Interviewer: What can a small protein do with a tryptophan set among greasy side chains on a target's strand? The target is the central Cas2-like domain-containing protein from Candidatus Jorgensenbacteria, annotated as PaaX-like and a transcriptional repressor. Target sequence: MAKTSRDAHRHVRELGEFFRDSKEIAEHLVNEFIERHERKKYLRQSLDRLINRGFLEVKDKKISPTKKGLRLFRRRTRSKIPVAPKEGKWYILTFDIPVALNSKRIALGRLLRDFGFHPFQKSVWIGPHQLSTEVWEFVVENKLEKFCKPMIVDIIE
Interviewer: The binder is a 73-residue minibinder. Starting sequence: MSIIELLLEVIFDVLRAAEEYVDPNQPGRVIVEIQGRVFVLRKDGGIWIVKEIKRSEVRPDDDYIKIDFFEDQ

A model of the two together, with the target as the first chain:
């Protein structure tokens, strides 16, 4: 049996909506949002991690961003999935690049972001179009092609 | 998280595992059923194609993989 992985970073953006404006938010309102969310267990885990890592602080039953948190939330990424994927098609690059090549993995991620791709989850990136020639040239020049799996996923709605 | 995101996660995990069964030098497709939805997986020009199809499009001799989830109690 395979369980889908739910990464805490995926839920940071959803929680960040509460804290983008530097406002203190009553703890019960954050809890109500989490309880109504389909993936509430992972949102609670993400909230705890944000507090423990110093992005959020809790005082007098209010949760507010720290200065460190504001820098994270203001640099917010766009939706993980393009606003209007064409006709149910998803353009995807997955990769499993070894730790020894971590600098190339980081550079690939920056390049993918420049071309409108966003991380969906662990080593899975989704974009609004096929991978550009520039991305493929980077992959080939850095000998990463055996670690990369480009995909087109076509889903019936 | 949407149901589509959940399906994509499972599809990628299955594809990663299924590469051991798909010979890059042999033509073919693999059928994967996930949560009652049916997908064909094939490789075309170095790109993996994952396309949802209707059950009626599955052939009797297709390689077929069914993925079930267990719920925690």

Designer: The tryptophan is W90, and in the starting model the binder's I4 lies against it. The binder's first helix covers a largely hydrophobic surface that also includes the target's I92, F120, V124, M151 and V153. Its third strand, I47 to E52, pairs through backbone H-bonds with the target strand from P150 to D154. Every verdict here comes from how the interfaces of predicted structures score; neither the structures nor the binding is measured. A favorable variant becomes the reference for the next one.

Interviewer: The first variant has one change, I11->A, in the middle of the helix. What does I11 do?

Designer: It has no steady contact with the target. The change is predicted to strengthen binding, and by a large margin, so A11 enters the reference. A11 itself only grazes T94, but the whole pose shifts: I3 and I4 now reach I155, and L7 reaches V153, while F12 leaves I92. A smaller side chain may let the helix settle differently.

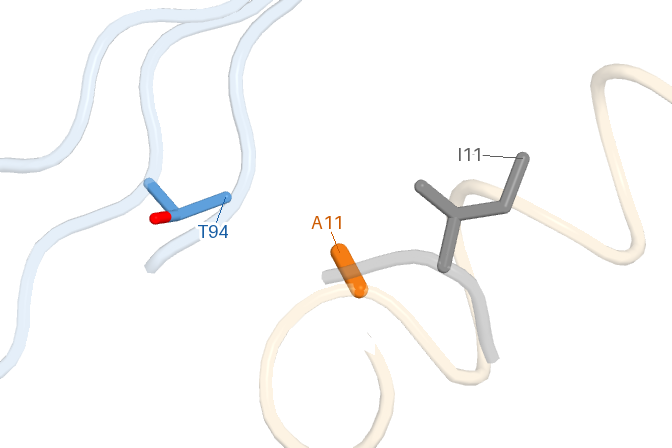
I11->A near the target's T94, with the old side chain in gray, the new one in orange and the target's residues in blue. Only one of the repeated predictions is pictured each time, with dashes for its possible hydrogen bonds; some don't hold up in repeat predictions, and the text doesn't count them.

Interviewer: Next is E19->D, near the end of the same helix.

Designer: E19 forms a salt bridge with the target's K149. The shorter acid is computed to be strongly unfavorable here, and E19 stays. D19 keeps its charge but hardly meets K149, although F12 now touches that lysine. Aspartate is one carbon shorter than glutamate, so it probably falls short in this pose.

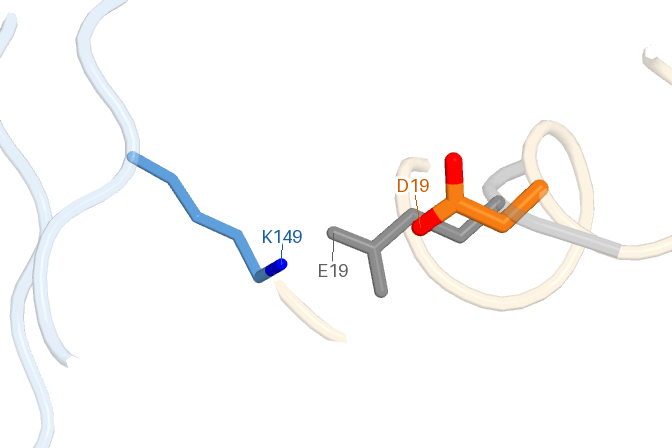
E19->D beside the target's K149.

Interviewer: Two neighbors change together now: L7->I and L8->F.

Designer: L7 rests on V153, and L8 covers I92, F120, V124 and I126. Together the changes are predicted to weaken binding greatly, so both leucines remain. The model no longer settles on a dependable placement, so there are no new contacts to read. Reshaping two buried side chains at once may spoil the fit, but the variant can't say which one matters more.

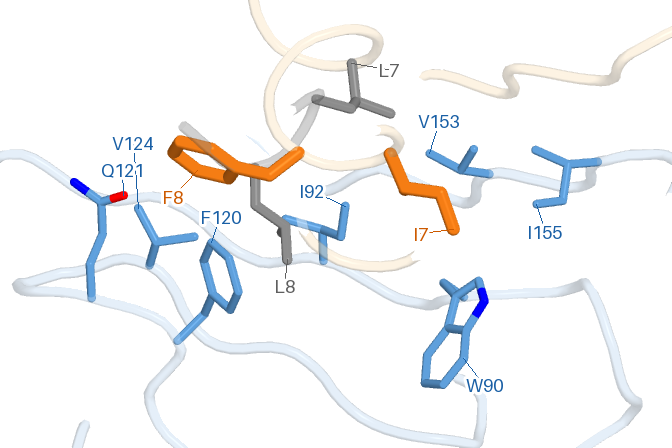
L7->I and L8->F among the target's W90, I92, F120, Q121, V124, V153 and I155.

Interviewer: What about I4->W, which would set a tryptophan against W90?

Designer: I4 touches W90, I126 and I155. The variant is computed to be unfavorable, again strongly, and I4 is kept. W4 still meets W90 and I126 and adds F120, but gives up I155. Its bulk may strain the packing, though the contacts alone don't account for so large a drop.

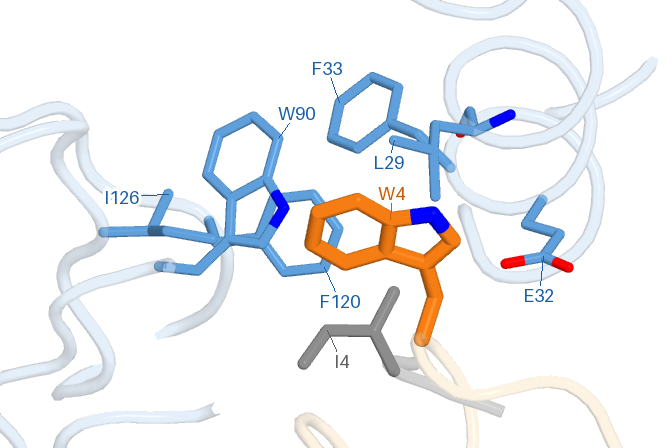
I4->W near the target's L29, E32, F33, W90, F120 and I126.

Interviewer: The next variant pairs L8->V with L15->R.

Designer: L8 has the four hydrophobic contacts just described, and L15 lies on K149 and M151. The pair is predicted to strengthen binding plainly and becomes the reference. V8 keeps only F120. R15 H-bonds to T94 and, through its side chain, to the backbone of F95 and K122, while still lying along T94 and K149. Those polar contacts are a likely source of the gain, but the two changes aren't separated.

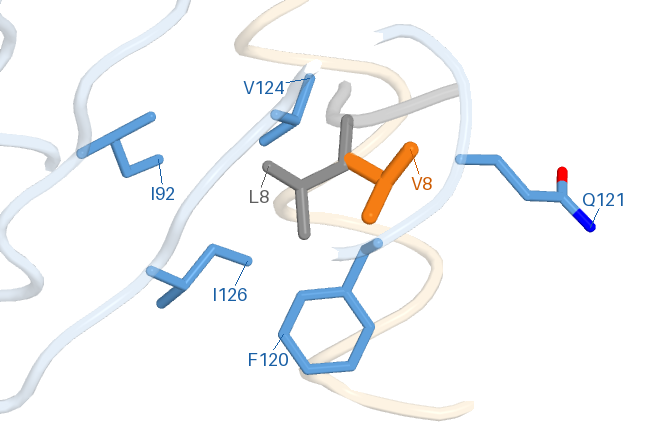
L8->V near the target's I92, F120, Q121, V124 and I126.

Interviewer: Now I4->L, R15->F and E52->Y, all at once.

Designer: I4 sits on W90 and F120, and R15 has the H-bonds just listed. E52 pairs with D154 through its backbone, and its side chain H-bonds to the backbone of I156. The variant is computed to be unfavorable by a wide margin, and the reference holds. No reliable arrangement emerges. Phenylalanine can't replace arginine's H-bonds, which may contribute, but the blame can't be divided among three changes.

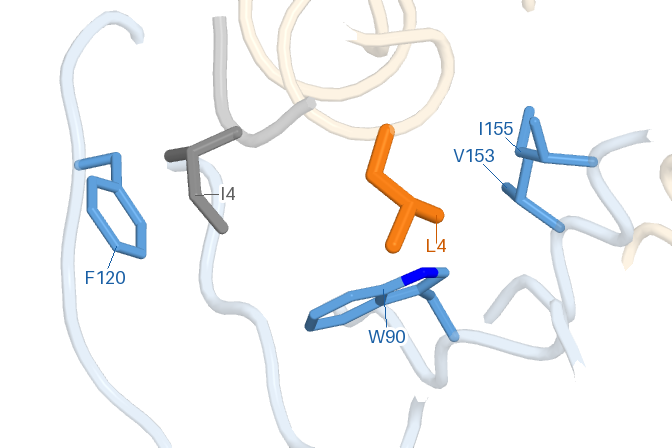
I4->L near the target's W90, F120, V153 and I155.

Interviewer: Over to the third strand, with W48->V and K51->Y.

Designer: W48 covers K149 and M151 while its backbone pairs with P150 and I152; K51 lies against D154. This variant is predicted to weaken binding severely, so W48 and K51 stay. The predicted complex loses its definition. Valine offers much less surface than tryptophan, a plausible part of the problem, but K51->Y may share it.

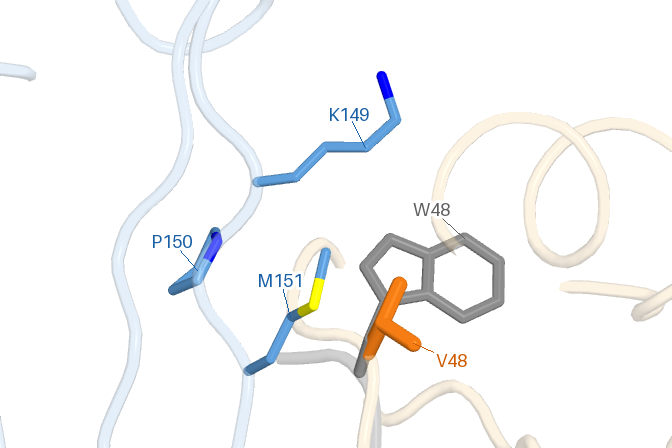
W48->V near the target's K149, P150 and M151.

Interviewer: Two histidines come next, A11->H and F12->H, along with K54->F in a loop.

Designer: A11 nestles against I92, V124 and M151. F12 just brushes K122 and V124, and K54 does little more with I156. Together the changes are computed to be strongly unfavorable, and none is kept. The pose shifts: H11 meets only T94, H12 skims Q121, and F54 gains I156, while I4 loses W90 and F39 loses I155. A larger, more polar side chain probably suits A11's greasy surroundings poorly, though the trio isn't untangled.

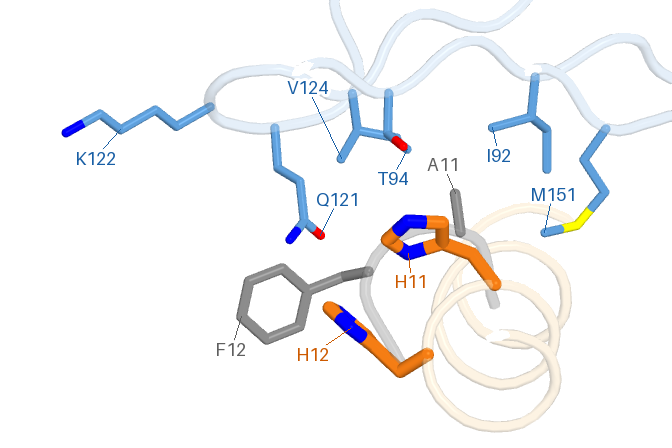
A11->H and F12->H near the target's I92, T94, Q121, K122, V124 and M151.

Interviewer: F12->Y, E19->D and P24->E arrive together. What do the old residues touch?

Designer: F12 has those faint contacts with K122 and V124, E19 has its salt bridge with K149, and P24 touches nothing steadily. The trio is predicted to strengthen binding plainly and is carried forward. Y12 now packs against K122, and D19 keeps the salt bridge in this setting. R15 adds F95 and a backbone H-bond to K149, while I4 lets go of W90. Tyrosine's polar hydroxyl may suit the surroundings of K122, but no single change earns the credit, and E24 still has no steady contact.

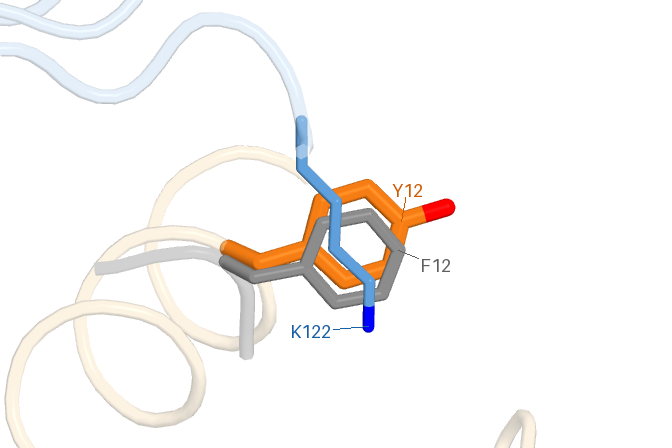
F12->Y beside the target's K122.

Interviewer: Next, I3->H, I4->L and R15->I.

Designer: I3 rests on I155 and I4 on F120, while R15 holds T94, F95, K122 and K149 through packing and H-bonds. The variant is computed to be unfavorable, and heavily so; the reference is unchanged. H3 gains an H-bond to E157 and L4 keeps F120, but I15 has only packing, on T94, K149 and M151. The salt bridge between E9 and K122 also disappears. Losing arginine's H-bonds is a likely cost, within a result that belongs to all three changes.

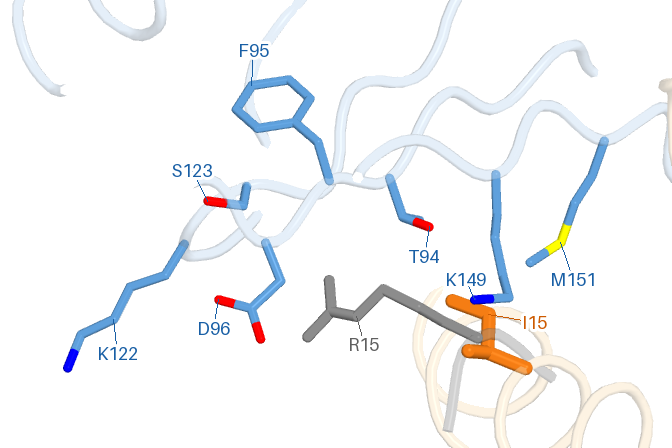
R15->I near the target's T94, F95, D96, K122, S123, K149 and M151.

Interviewer: And L7->N with D44->N and I49->Y?

Designer: L7 is now deeply engaged, touching W90, I92, I126, V153 and I155. D44 hardly reaches K80, and I49 lies on I152. The trio is predicted to weaken binding greatly and is dropped. The model gives no trustworthy new interface. A polar asparagine among those hydrophobic residues is an obvious suspect, but not yet an isolated one.

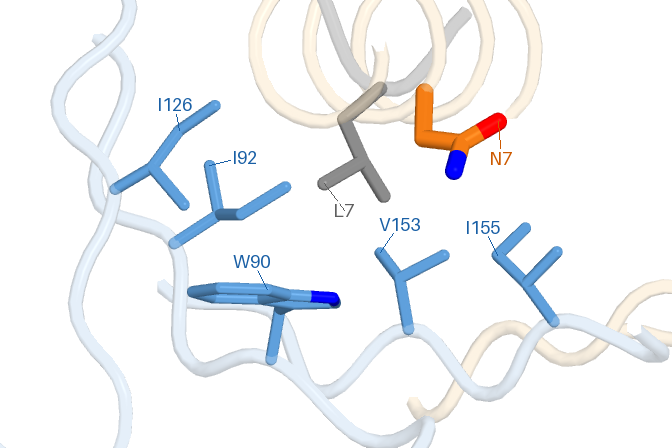
L7->N among the target's W90, I92, I126, V153 and I155.

Interviewer: Then take L7->N by itself.

Designer: The same five contacts are at stake. Alone, the change is computed to be strongly unfavorable, so L7 remains. The placement is again too uncertain to read. Asparagine's polarity probably makes it a poor companion for this greasy cluster, and this change needs no help to do harm.

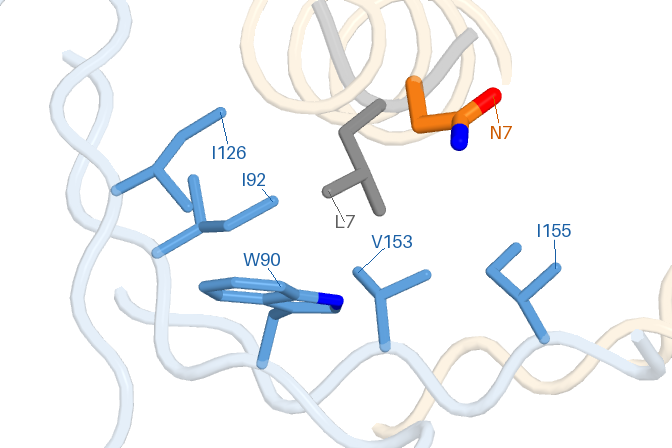
L7->N alone, with the target's W90, I92, I126, V153 and I155.

Interviewer: What if position 7 stays hydrophobic? This variant has L7->M, R37->K and I53->M.

Designer: L7 fills the same cluster, R37's side chain H-bonds to the backbone of I156, and I53 only skims I156. Together they are predicted to weaken binding by a large amount, and the reference stands. No stable picture of the interface survives. Methionine is hydrophobic too, so polarity doesn't explain this one, and the three effects can't be told apart.

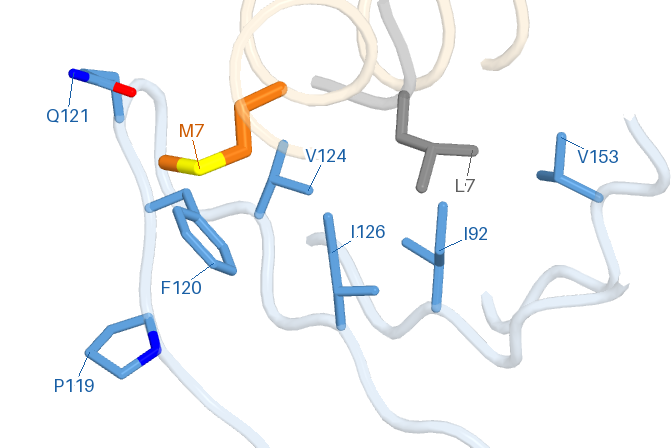
L7->M near the target's I92, P119, F120, Q121, V124, I126 and V153.

Interviewer: Back to the strand: W48->Q, V50->E and E52->K.

Designer: W48 covers K149 and M151, V50 packs on V153, and E52's side chain H-bonds to the backbone of I156. All three also pair through their backbones with the target strand. The variant is computed to be highly unfavorable, and all three old residues stay. The binder's position becomes unclear. Putting charge in place of V50 and a polar group in place of W48 likely costs hydrophobic packing, but the shares are unknown.

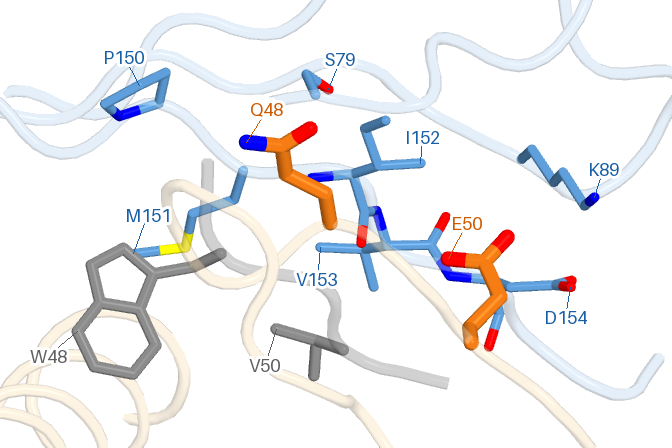
W48->Q and V50->E near the target's S79, K89, P150, M151, I152, V153 and D154.

Interviewer: E9->Y, I49->S and K54->Y follow.

Designer: E9 forms a salt bridge with K122, I49 packs on I152, and K54 is only loosely near I156. This combination is predicted to weaken binding sharply and goes no further. No dependable contacts remain to compare. Tyrosine lacks the negative charge that pairs with K122, and serine is small and polar where I49 is greasy; either could matter.

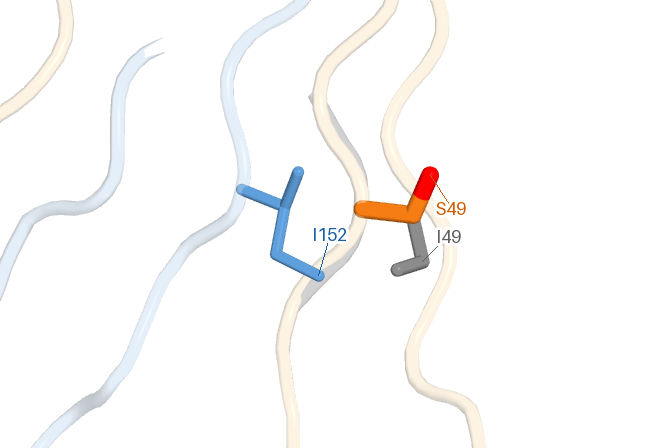
I49->S beside the target's I152.

Interviewer: A single change now, L7->F.

Designer: L7 still has its five hydrophobic partners. Phenylalanine is computed to be unfavorable there, by a large margin, and leucine is retained. F7 touches I92, M151 and V153 but loses W90, I126 and I155. The pose shifts, I4 returns to W90, and Y12 gains an H-bond to D96, yet E9 loses K122. The wider, rigid ring probably doesn't fit the space leucine fills.

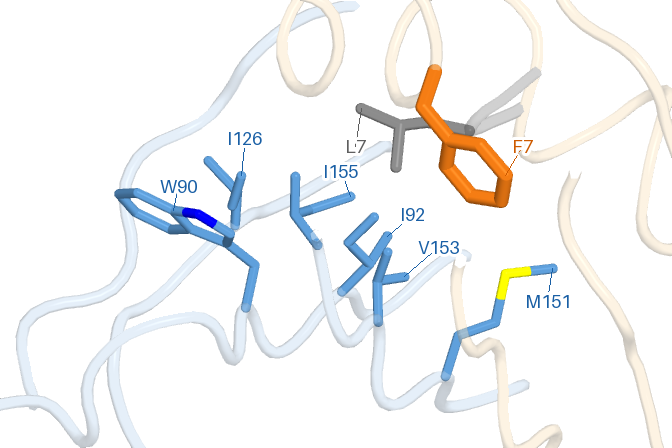
L7->F near the target's W90, I92, I126, M151, V153 and I155.

Interviewer: R15->L tests the arginine alone.

Designer: R15 H-bonds to T94 and to the backbone of F95 and K122, and packs along T94, F95 and K149. Leucine is predicted to weaken binding greatly, so R15 stays. L15 keeps K149 and adds M151, but has none of the side-chain H-bonds. The pose shifts, and L7 leaves W90 and I92. The loss of arginine's polar contacts is the likeliest reason.

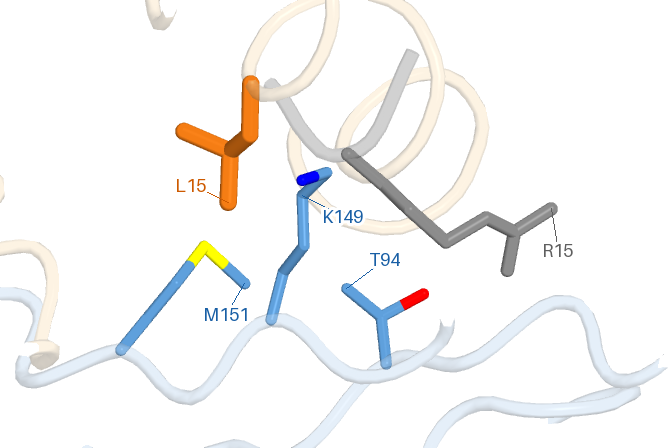
R15->L near the target's T94, K149 and M151.

Interviewer: What about V14->W with G46->I?

Designer: V14 packs on M151, and G46 makes a backbone H-bond to R75. The pair is computed to be strongly unfavorable and is set aside. W14 still rests on M151, I46 touches W136 instead of bonding to R75, and R15 loses its backbone H-bond to K149. Extra bulk at both sites may disturb the fit, but neither change is isolated.

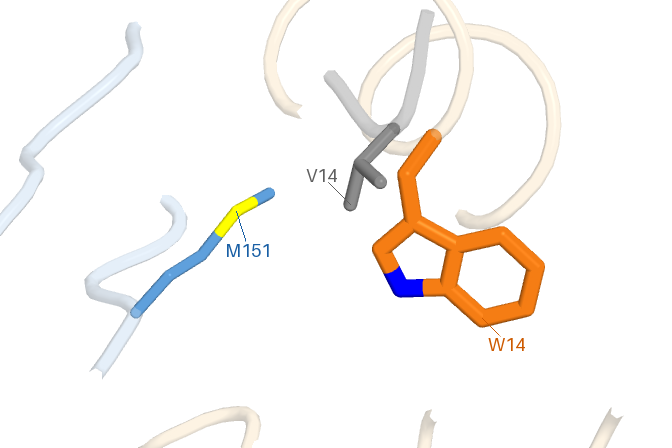
V14->W beside the target's M151.

Interviewer: And V8->Y?

Designer: V8 touches F120, Q121 and V124. The change is predicted to weaken binding, plainly rather than drastically, and V8 remains. Y8 reaches the same three residues, but E9 and Y12 both lose K122, and A11 loses V124. Tyrosine's size may push those neighbors out of place.

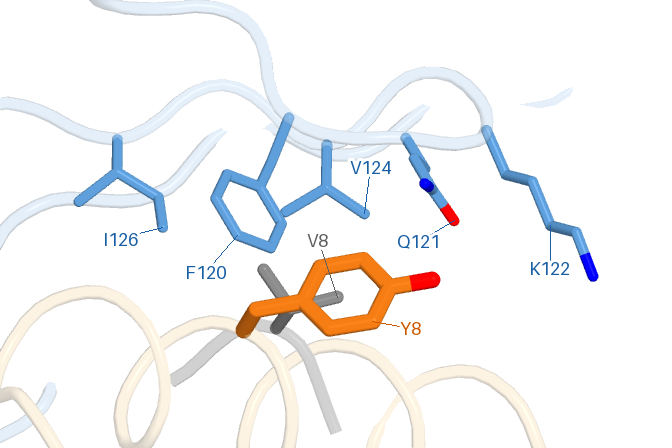
V8->Y near the target's F120, Q121, K122, V124 and I126.

Interviewer: Which design stands as the overall best?

Designer: The one with F12->Y, E19->D and P24->E, built on I11->A, L8->V and L15->R. Compared with the start, it is predicted to strengthen binding by a large margin. Final sequence: MSIIELLVEVAYDVRRAADEYVDENQPGRVIVEIQGRVFVLRKDGGIWIVKEIKRSEVRPDDDYIKIDFFEDQ

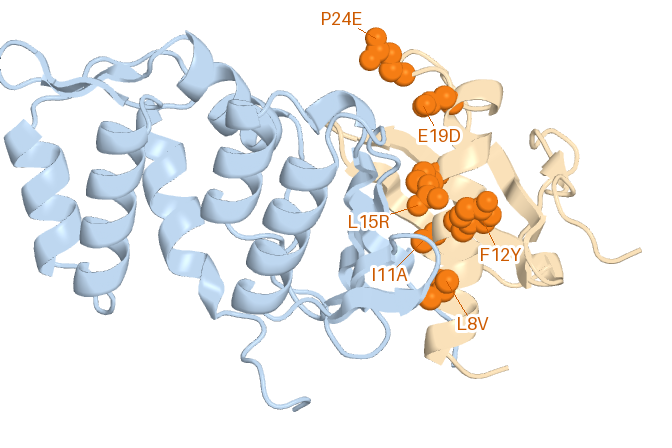
The whole final complex, with the target in pale blue, the binder in pale orange and the side chains that differ from the start as orange spheres.

Interviewer: So what does this target want from a binder?

Designer: The predictions favor a helix with a greasy face and a few well-placed polar groups. Position 7 wants leucine, facing W90, I92, I126, V153 and I155: asparagine and phenylalanine each fail alone, and isoleucine and methionine fail in combinations. Position 4 favors isoleucine over tryptophan; leucine there appears only in losing groups. Position 11 wants alanine rather than isoleucine, and position 8 favors valine over tyrosine, so bulk is best avoided at both.

Around T94, F95 and K122, arginine at position 15 is favored for its H-bonds, and leucine alone is a poor substitute. An acid at position 19 can pair with K149, but whether aspartate serves depends on the surrounding pose. E9 offers a similar charge match to K122, and tyrosine at 12 is promising but untested alone.

On the strand, the modelled interface relies on backbone pairing with P150, I152 and D154, with W48 over K149 and M151, V50 on V153, and E52 bonding to the backbone of I156. Every variant altering these side chains is unfavorable, but always in combination, so keeping them is the cautious choice rather than a proven rule for each.